# Mutating a minibinder against a molybdopterin synthase sulfur carrier subunit

The target was the molybdopterin synthase sulfur carrier subunit from Verrucomicrobiota.

Target sequence: MNSEERTVRLLLFAQARELLGFREHWVSVRAEETPREILERIAPGFFEKIPGARVSLDLEYCSWDAPVGDADEMAVLPPVSGG

Starting binder: SEAVRQAERLAEKLARQLPKEGGLAELDALLELVAERILDFDPEAAAVGVRSFLRQIDGLGGEFSEEQRESMKRRFLRAYSEVKAEKERARLLQ

The predicted pose of the binder on its target:
Amino acid sequence: MNSEERTVRLLLFAQARELLGFREHWVSVRAEETPREILERIAPGFFEKIPGARVSLDLEYCSWDAPVGDADEMAVLPPVSGG
Amino acid sequence: SEAVRQAERLAEKLARQLPKEGGLAELDALLELVAERILDFDPEAAAVGVRSFLRQIDGLGGEFSEEQRESMKRRFLRAYSEVKAEKERARLLQ
């Protein structure tokens, strides 16, 4: 049973960076947390403002609802608006 | 050197994301991620990473036209220059 907190580098790009005002932030997470849960607590309402964003863990696209596990990096990649 | 090899491997890993996800909608964000991670290396290794990534784009072949590949390379180099300038400004403000 592992409930230890660990640190993940959160990277925001494009309109996500513009919306939140930062490009990187270090976040304490638990391995069972999902990218969706993490982003909702960091930026409440994010998904209403930027629907359709993708997420990667350690440079691999993943489901918003898969556990972060032992990943060191989480990147949020919004789509091009009007594209 | 080991840093150079790691930069090359990073560039190869990130380039594999380009065709898999149909990623034109997220392309600019992905190119910024690539630039961000390459710029984590020292300048010599970063330069190798840039060249390696550009070579990977050229190798995408028949799924992309030459015009599309050239457009991707220009957009990447622009993102790289912008991220590099941003990191330099942040360093100077410390």

Every structure and every change in binding described here was predicted, and none was measured.

## Helix 1, its loop and the start of helix 2

The first mutant, p.Leu14Val/p.Glu21Val, ranked far better than the starting binder. In helix 1, Val14 lay against target Leu59, as leucine had. In the following loop, Glu21 had lacked a steady partner, whereas Val21 grazed target Arg54 and Tyr61. Binder Lys20 also engaged that pair, while binder Ala25 left target Pro79 and Val80. This suggested a shift in how the binder sat, though neither mutation could be credited alone. The mutant became the template, the best design so far and the basis for further mutations.

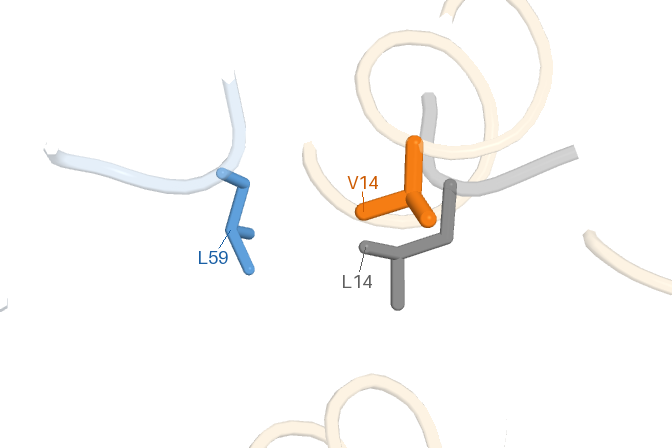
p.Leu14Val beside target Leu59, with the old side chain gray, the new one orange and the target blue. These views use one predicted model apiece and draw its polar contacts as dashes; the text follows the consensus of the predictions, so the two can differ.

In helix 2, p.Glu26Trp/p.Ala29Phe ranked far worse than the template. Glu26 had formed a salt bridge with target Arg54 and a hydrogen bond with target Tyr61, and Ala29 had fitted against target Phe13 and Pro78. The mutant could not be placed reliably, so its contacts were unknown. Plausibly, the large rings crowded this surface while giving up the glutamate's polar interactions.

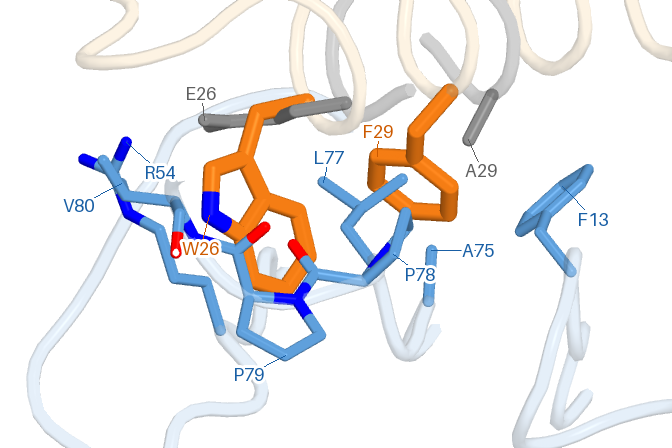
p.Glu26Trp/p.Ala29Phe laid onto the template's pose, near target Phe13, Arg54, Leu77 and Pro78.

## Around target Leu59 and Glu73

The pair p.Arg37Met/p.Glu86Trp ranked about the same as the template, which was kept. In helix 2, Met37 preserved arginine's packing against target Leu59 and Glu73. It lost the salt bridge to that glutamate but also removed a positive charge near target Arg9, effects that may have offset each other. In helix 4, Trp86 rested against target Arg23 in place of a salt bridge, and binder Glu32 took over the charge pairing.

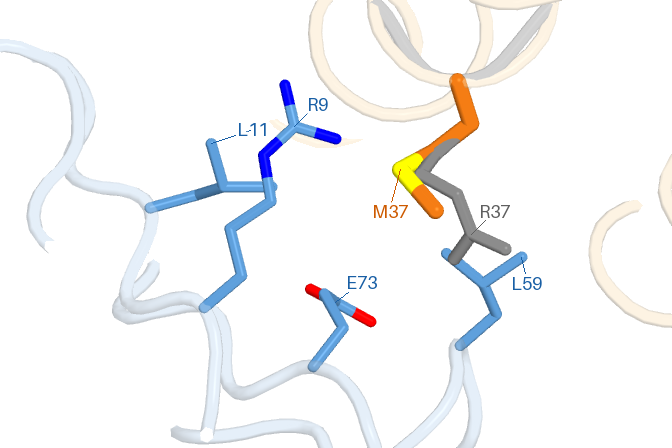
p.Arg37Met among target Arg9, Leu11, Leu59 and Glu73.

With p.Lys13Arg/p.Lys20Pro, both in helix 1, the binder ranked far worse. Lys13 had hydrogen-bonded to the backbone of target Asp58 and lain along target Leu59 and Glu60, but Arg13 only skimmed this loop. Pro20 lost lysine's backbone hydrogen bond to target Arg54 and its contact with target Tyr61. Proline constrains the backbone and may have distorted the helix end, although its effect was not isolated.

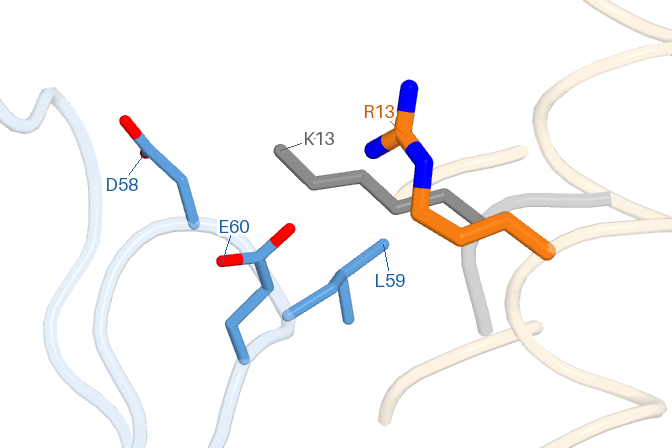
p.Lys13Arg facing target Asp58, Leu59 and Glu60.

The helix 2 mutant p.Arg37Lys/p.Asp40Gln ranked worse. Lys37 kept the salt bridge to target Glu73 but no longer packed against target Leu59, and neutral Gln40 lost aspartate's salt bridge to target Arg9. Either loss could have mattered. Lysine and arginine share a charge but differ in reach and shape, so exchanging them need not preserve packing.

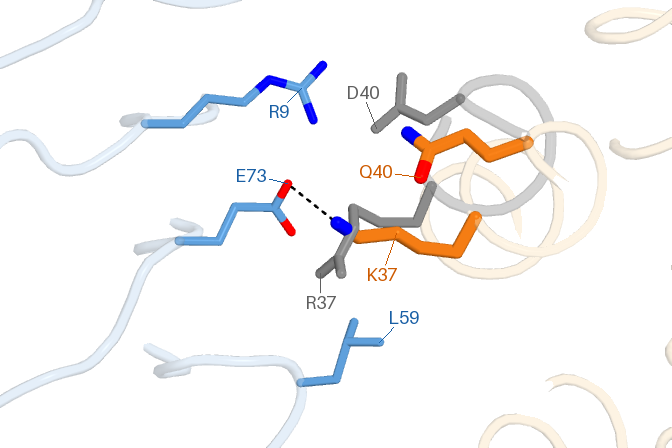
p.Arg37Lys/p.Asp40Gln with target Arg9, Leu59 and Glu73.

Combining p.Val21Pro/p.Leu30Tyr/p.Gln56Arg gave a mutant that ranked far worse. In the loop, Pro21 lost valine's light contact with target Arg54 and Tyr61, and binder Lys20 let go of both. In helix 2, Tyr30 packed against target Tyr61, which leucine had only brushed. Position 56, in helix 3, had no steady partner before or after. The losses around the proline pointed to a disturbed loop, without proving it.

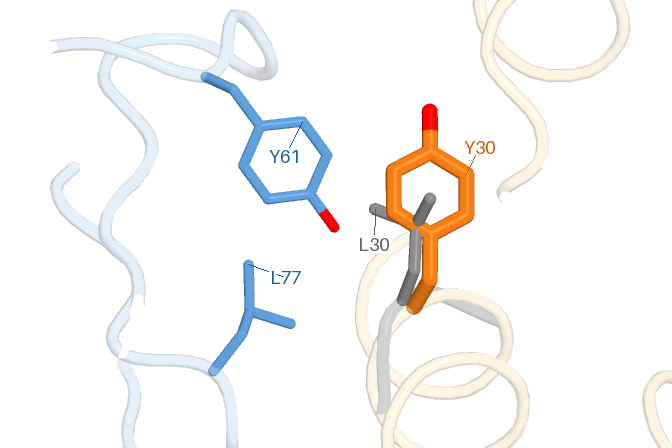
p.Leu30Tyr next to target Tyr61 and Leu77.

Within helix 2, p.Glu32Asp/p.Arg37Glu ranked far worse and yielded no trustworthy complex. Glu32 had touched target Phe13 and paired with target Arg17, which the shorter aspartate might struggle to reach. Glu37 reversed the charge facing target Glu73, potentially turning attraction into repulsion. Both explanations rested on the template's geometry alone.

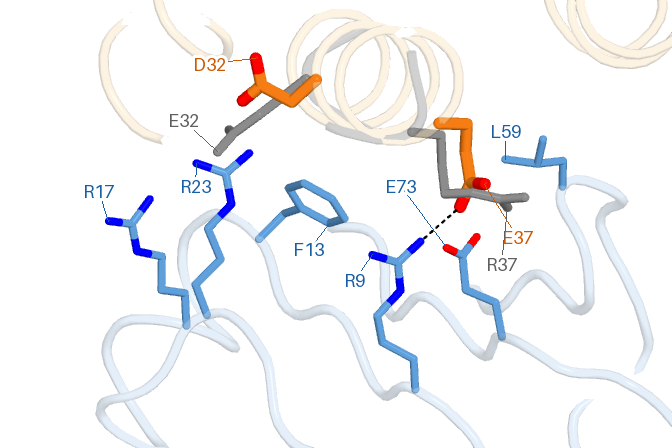
p.Glu32Asp/p.Arg37Glu with target Arg9, Phe13, Arg17, Leu59 and Glu73.

Next, p.Gln17Asn/p.Arg37Val ranked far worse than the template. In helix 1, Gln17 had packed against target Glu60 and Tyr61 and hydrogen-bonded to the latter's backbone. Asn17, one carbon shorter, left Glu60 and bonded to the backbone of target Leu59 instead. Val37 still met target Leu59 but lost target Glu73. Since an uncharged methionine had been tolerated at 37, reduced reach at either site, or valine's weaker preference for helices, seemed a likelier cause than lost charge.

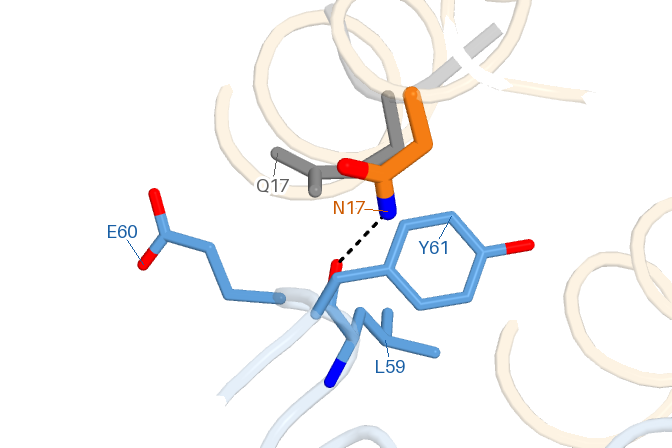
p.Gln17Asn alongside target Leu59, Glu60 and Tyr61.

## The middle of helix 2 and the target's strands

The mutant p.Leu30Tyr/p.Glu36Arg ranked better and became the template. Leu30 had made only glancing contact with target Tyr61 and Leu77. Tyr30 packed against both and against target Leu59, whose backbone it also hydrogen-bonded. Tyrosine suits such a site because its ring covers nonpolar surface while its hydroxyl can pair with exposed backbone.

Arg36 gave up salt bridges to target Arg9 and Arg23 and lay against the latter despite their like charges, though it also removed a negative charge near target Glu24. Tyr30 therefore looked the likelier contributor, which would mean that its companion mutations had masked it earlier.

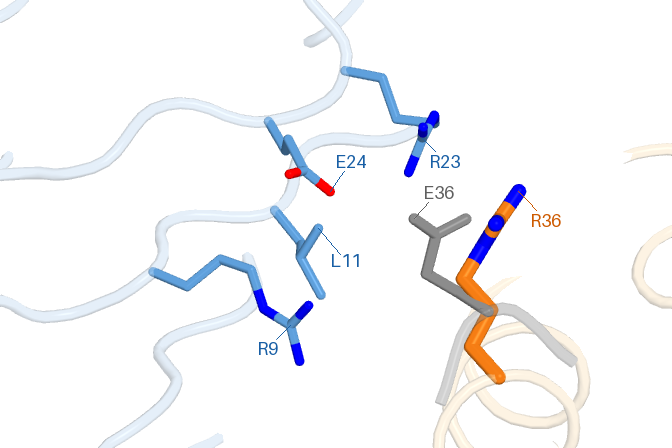
p.Glu36Arg near target Arg9, Leu11, Arg23 and Glu24.

Against this new template, p.Tyr30Met/p.Leu33Val ranked worse. Met30 touched only target Tyr61 and had no hydroxyl for the backbone hydrogen bond. Val33 retained leucine's contacts with target Leu11, Phe13 and Leu59 but fell short of target Ala75. Both mutations thinned the packing at the center of the interface, which probably explained the drop.

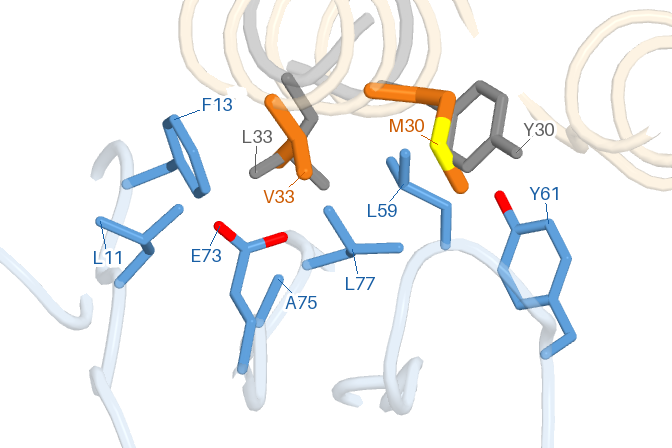
p.Tyr30Met/p.Leu33Val with target Leu11, Phe13, Leu59, Tyr61 and Ala75.

The triple mutant p.Leu10Met/p.Leu33Asp/p.Asp40Ala ranked far worse, with no dependable placement on the target. Leu10, in helix 1, had only grazed target Leu59, and Asp40 had scarcely reached target Arg9 in this template. Leu33, by contrast, had sat among hydrophobic target side chains. Burying a carboxylate there would strip away its water with little compensation, making Asp33 the main suspect.

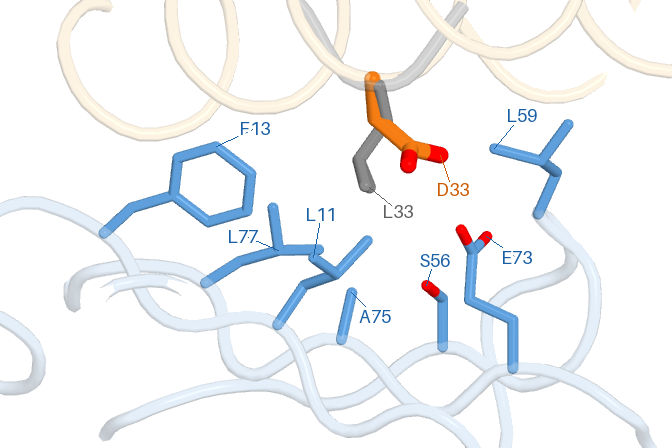
p.Leu33Asp laid onto the template's pose, among target Leu11, Phe13, Leu59 and Ala75.

Carrying p.Leu33Phe/p.Arg36Trp, the binder ranked worse. Phe33 added target Glu73 and Leu77 to leucine's partners, and Trp36 covered target Leu11 and Phe13 as well as Arg23. However, binder Tyr30 lost both its packing and its hydrogen bond with target Leu59, and binder Ala29 left target Phe13. The larger rings seemed to win their contacts at their neighbors' expense.

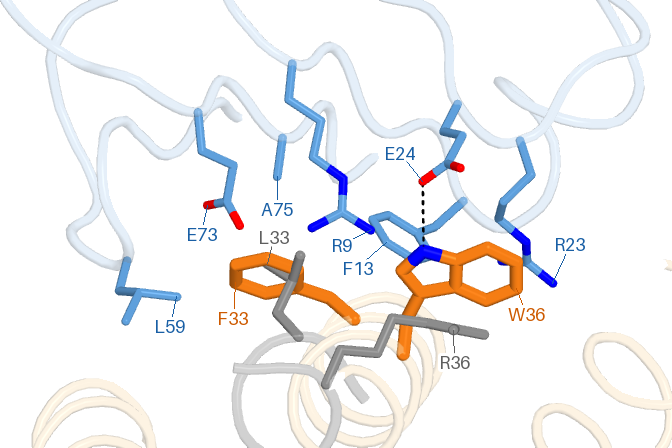
p.Leu33Phe/p.Arg36Trp with target Phe13, Arg23, Leu59, Glu73 and Ala75.

The ranking was essentially unchanged by p.Lys13Asn/p.Arg36Gly, and the template stayed. Neither new residue held a steady contact, so Lys13's bonds to target Asp58 and Glu60 disappeared, along with Arg36's packing against target Arg23. Relief of like-charge repulsion, and a restored salt bridge from binder Glu32 to target Arg17, may have compensated. Neither original side chain appeared essential, which also cast more suspicion on Pro20 in the earlier helix 1 mutant.

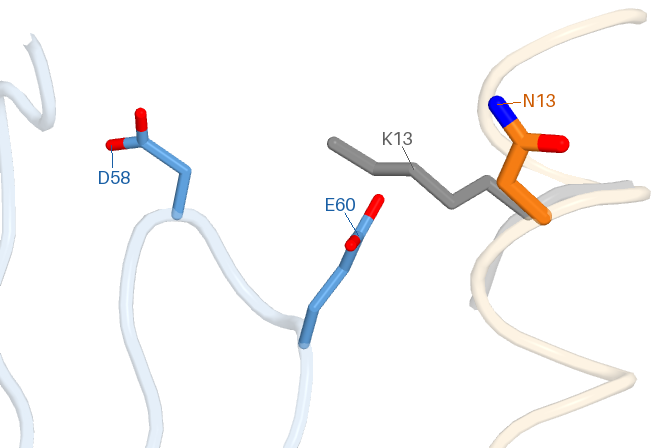
p.Lys13Asn opposite target Asp58 and Glu60.

## Around target Phe13 and Val80

In helix 2, p.Ala29Leu/p.Arg36Glu ranked worse. Leu29 kept alanine's contact with target Phe13 but lost target Pro78. Glu36 left target Arg23 and did not recover the salt bridges that glutamate had once made here, while binder Glu86 also lost its pairing with that arginine. Restoring a residue in a changed background did not restore its interactions.

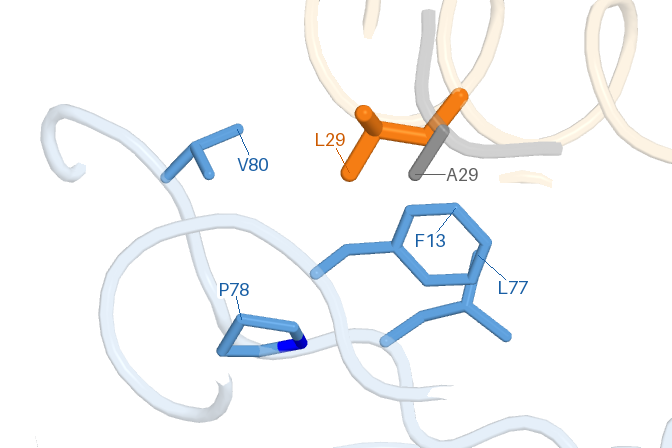
p.Ala29Leu beside target Phe13, Leu77, Pro78 and Val80.

The double mutant p.Glu26Tyr/p.Ala29Tyr ranked far worse. Tyr26 spread over target Arg54, Leu77, Pro78 and Pro79 and hydrogen-bonded to the backbone of target Gly52. Tyr29 kept target Phe13 and exchanged Pro78 for Ala14 and Val80. Gone were glutamate's salt bridge to target Arg54 and hydrogen bond to target Tyr61, and binder Lys20 also left that tyrosine. Added aromatic surface apparently could not replace these interactions, although positions 26 and 29 again changed together.

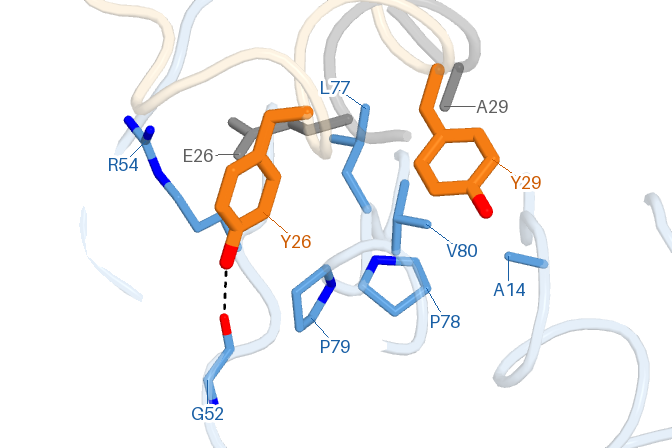
p.Glu26Tyr/p.Ala29Tyr with target Ala14, Gly52, Arg54, Pro78 and Val80.

With p.Ala25Gly/p.Ala29Leu/p.Asp40Glu, all in helix 2, the binder ranked better and became the template. This time Leu29 held target Phe13 and Pro78 while adding Ala14 and Val80. Gly25 brushed target Val80 where alanine had brushed Pro78, and may have made room for the leucine one turn away. The longer Glu40 turned a marginal contact with target Arg9 into a salt bridge, while binder Arg37 lost its bridge to target Glu73. Given leucine's earlier result, the gain could be assigned only to the combination.

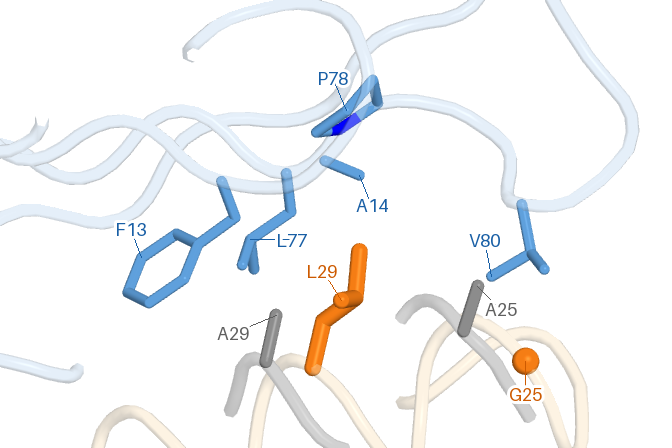
p.Ala25Gly/p.Ala29Leu among target Phe13, Ala14, Leu77, Pro78 and Val80.

The mutant p.Val14Lys/p.Leu33Phe/p.Glu86Lys ranked far worse, and its position on the target was too uncertain to give contacts. Val14 had rested on hydrophobic target Leu59, a poor neighbor for a charge, and Lys86 reversed the charge that had paired with target Arg23. Phe33 added bulk where leucine had fitted against target Phe13, Leu59 and Ala75. Any of these could have contributed.

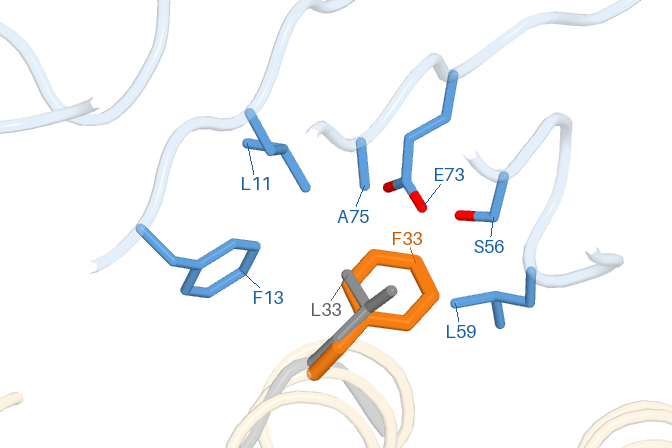
p.Leu33Phe laid onto the template's pose, near target Leu11, Phe13, Leu59 and Ala75.

## The whole interface

The best design overall carried p.Leu14Val/p.Glu21Val/p.Ala25Gly/p.Ala29Leu/p.Leu30Tyr/p.Glu36Arg/p.Asp40Glu. It ranked far better than the starting binder, and its interface was predicted with confidence.

Final binder: SEAVRQAERLAEKVARQLPKVGGLGELDLYLELVARRILEFDPEAAAVGVRSFLRQIDGLGGEFSEEQRESMKRRFLRAYSEVKAEKERARLLQ

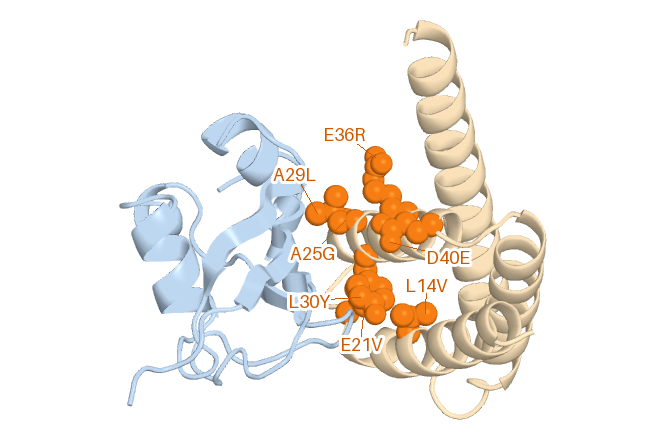
The whole final complex, with the target pale blue, the binder pale orange and side chains that differ from the start as orange spheres.

The predictions favored a closely fitted hydrophobic center. Binder Val14 and Leu33 covered target Leu59, with Leu33 also reaching target Phe13 and Ala75. Binder Leu29, accompanied by Gly25, lay between target Phe13 and Val80, and binder Tyr30 combined ring packing with a backbone hydrogen bond.

Around that center, they favored polar side chains long enough to reach their partners: binder Gln17 for the backbone of target Tyr61, and binder glutamates at 26, 40 and 86 for target Arg54, Arg9 and Arg23, respectively. Binder Lys20 and Val21 lay against target Tyr61. Binder positions 13 and 36 looked more forgiving, 86 tolerated tryptophan, and 37 fared best with arginine or methionine.

With the caution that mutations always came in groups, the predictions argued against charges at binder positions 14 and 33, smaller or bulkier replacements for Leu33, proline at 20 or 21, paired aromatic rings at 26 and 29, and charge reversal at 37 or 86.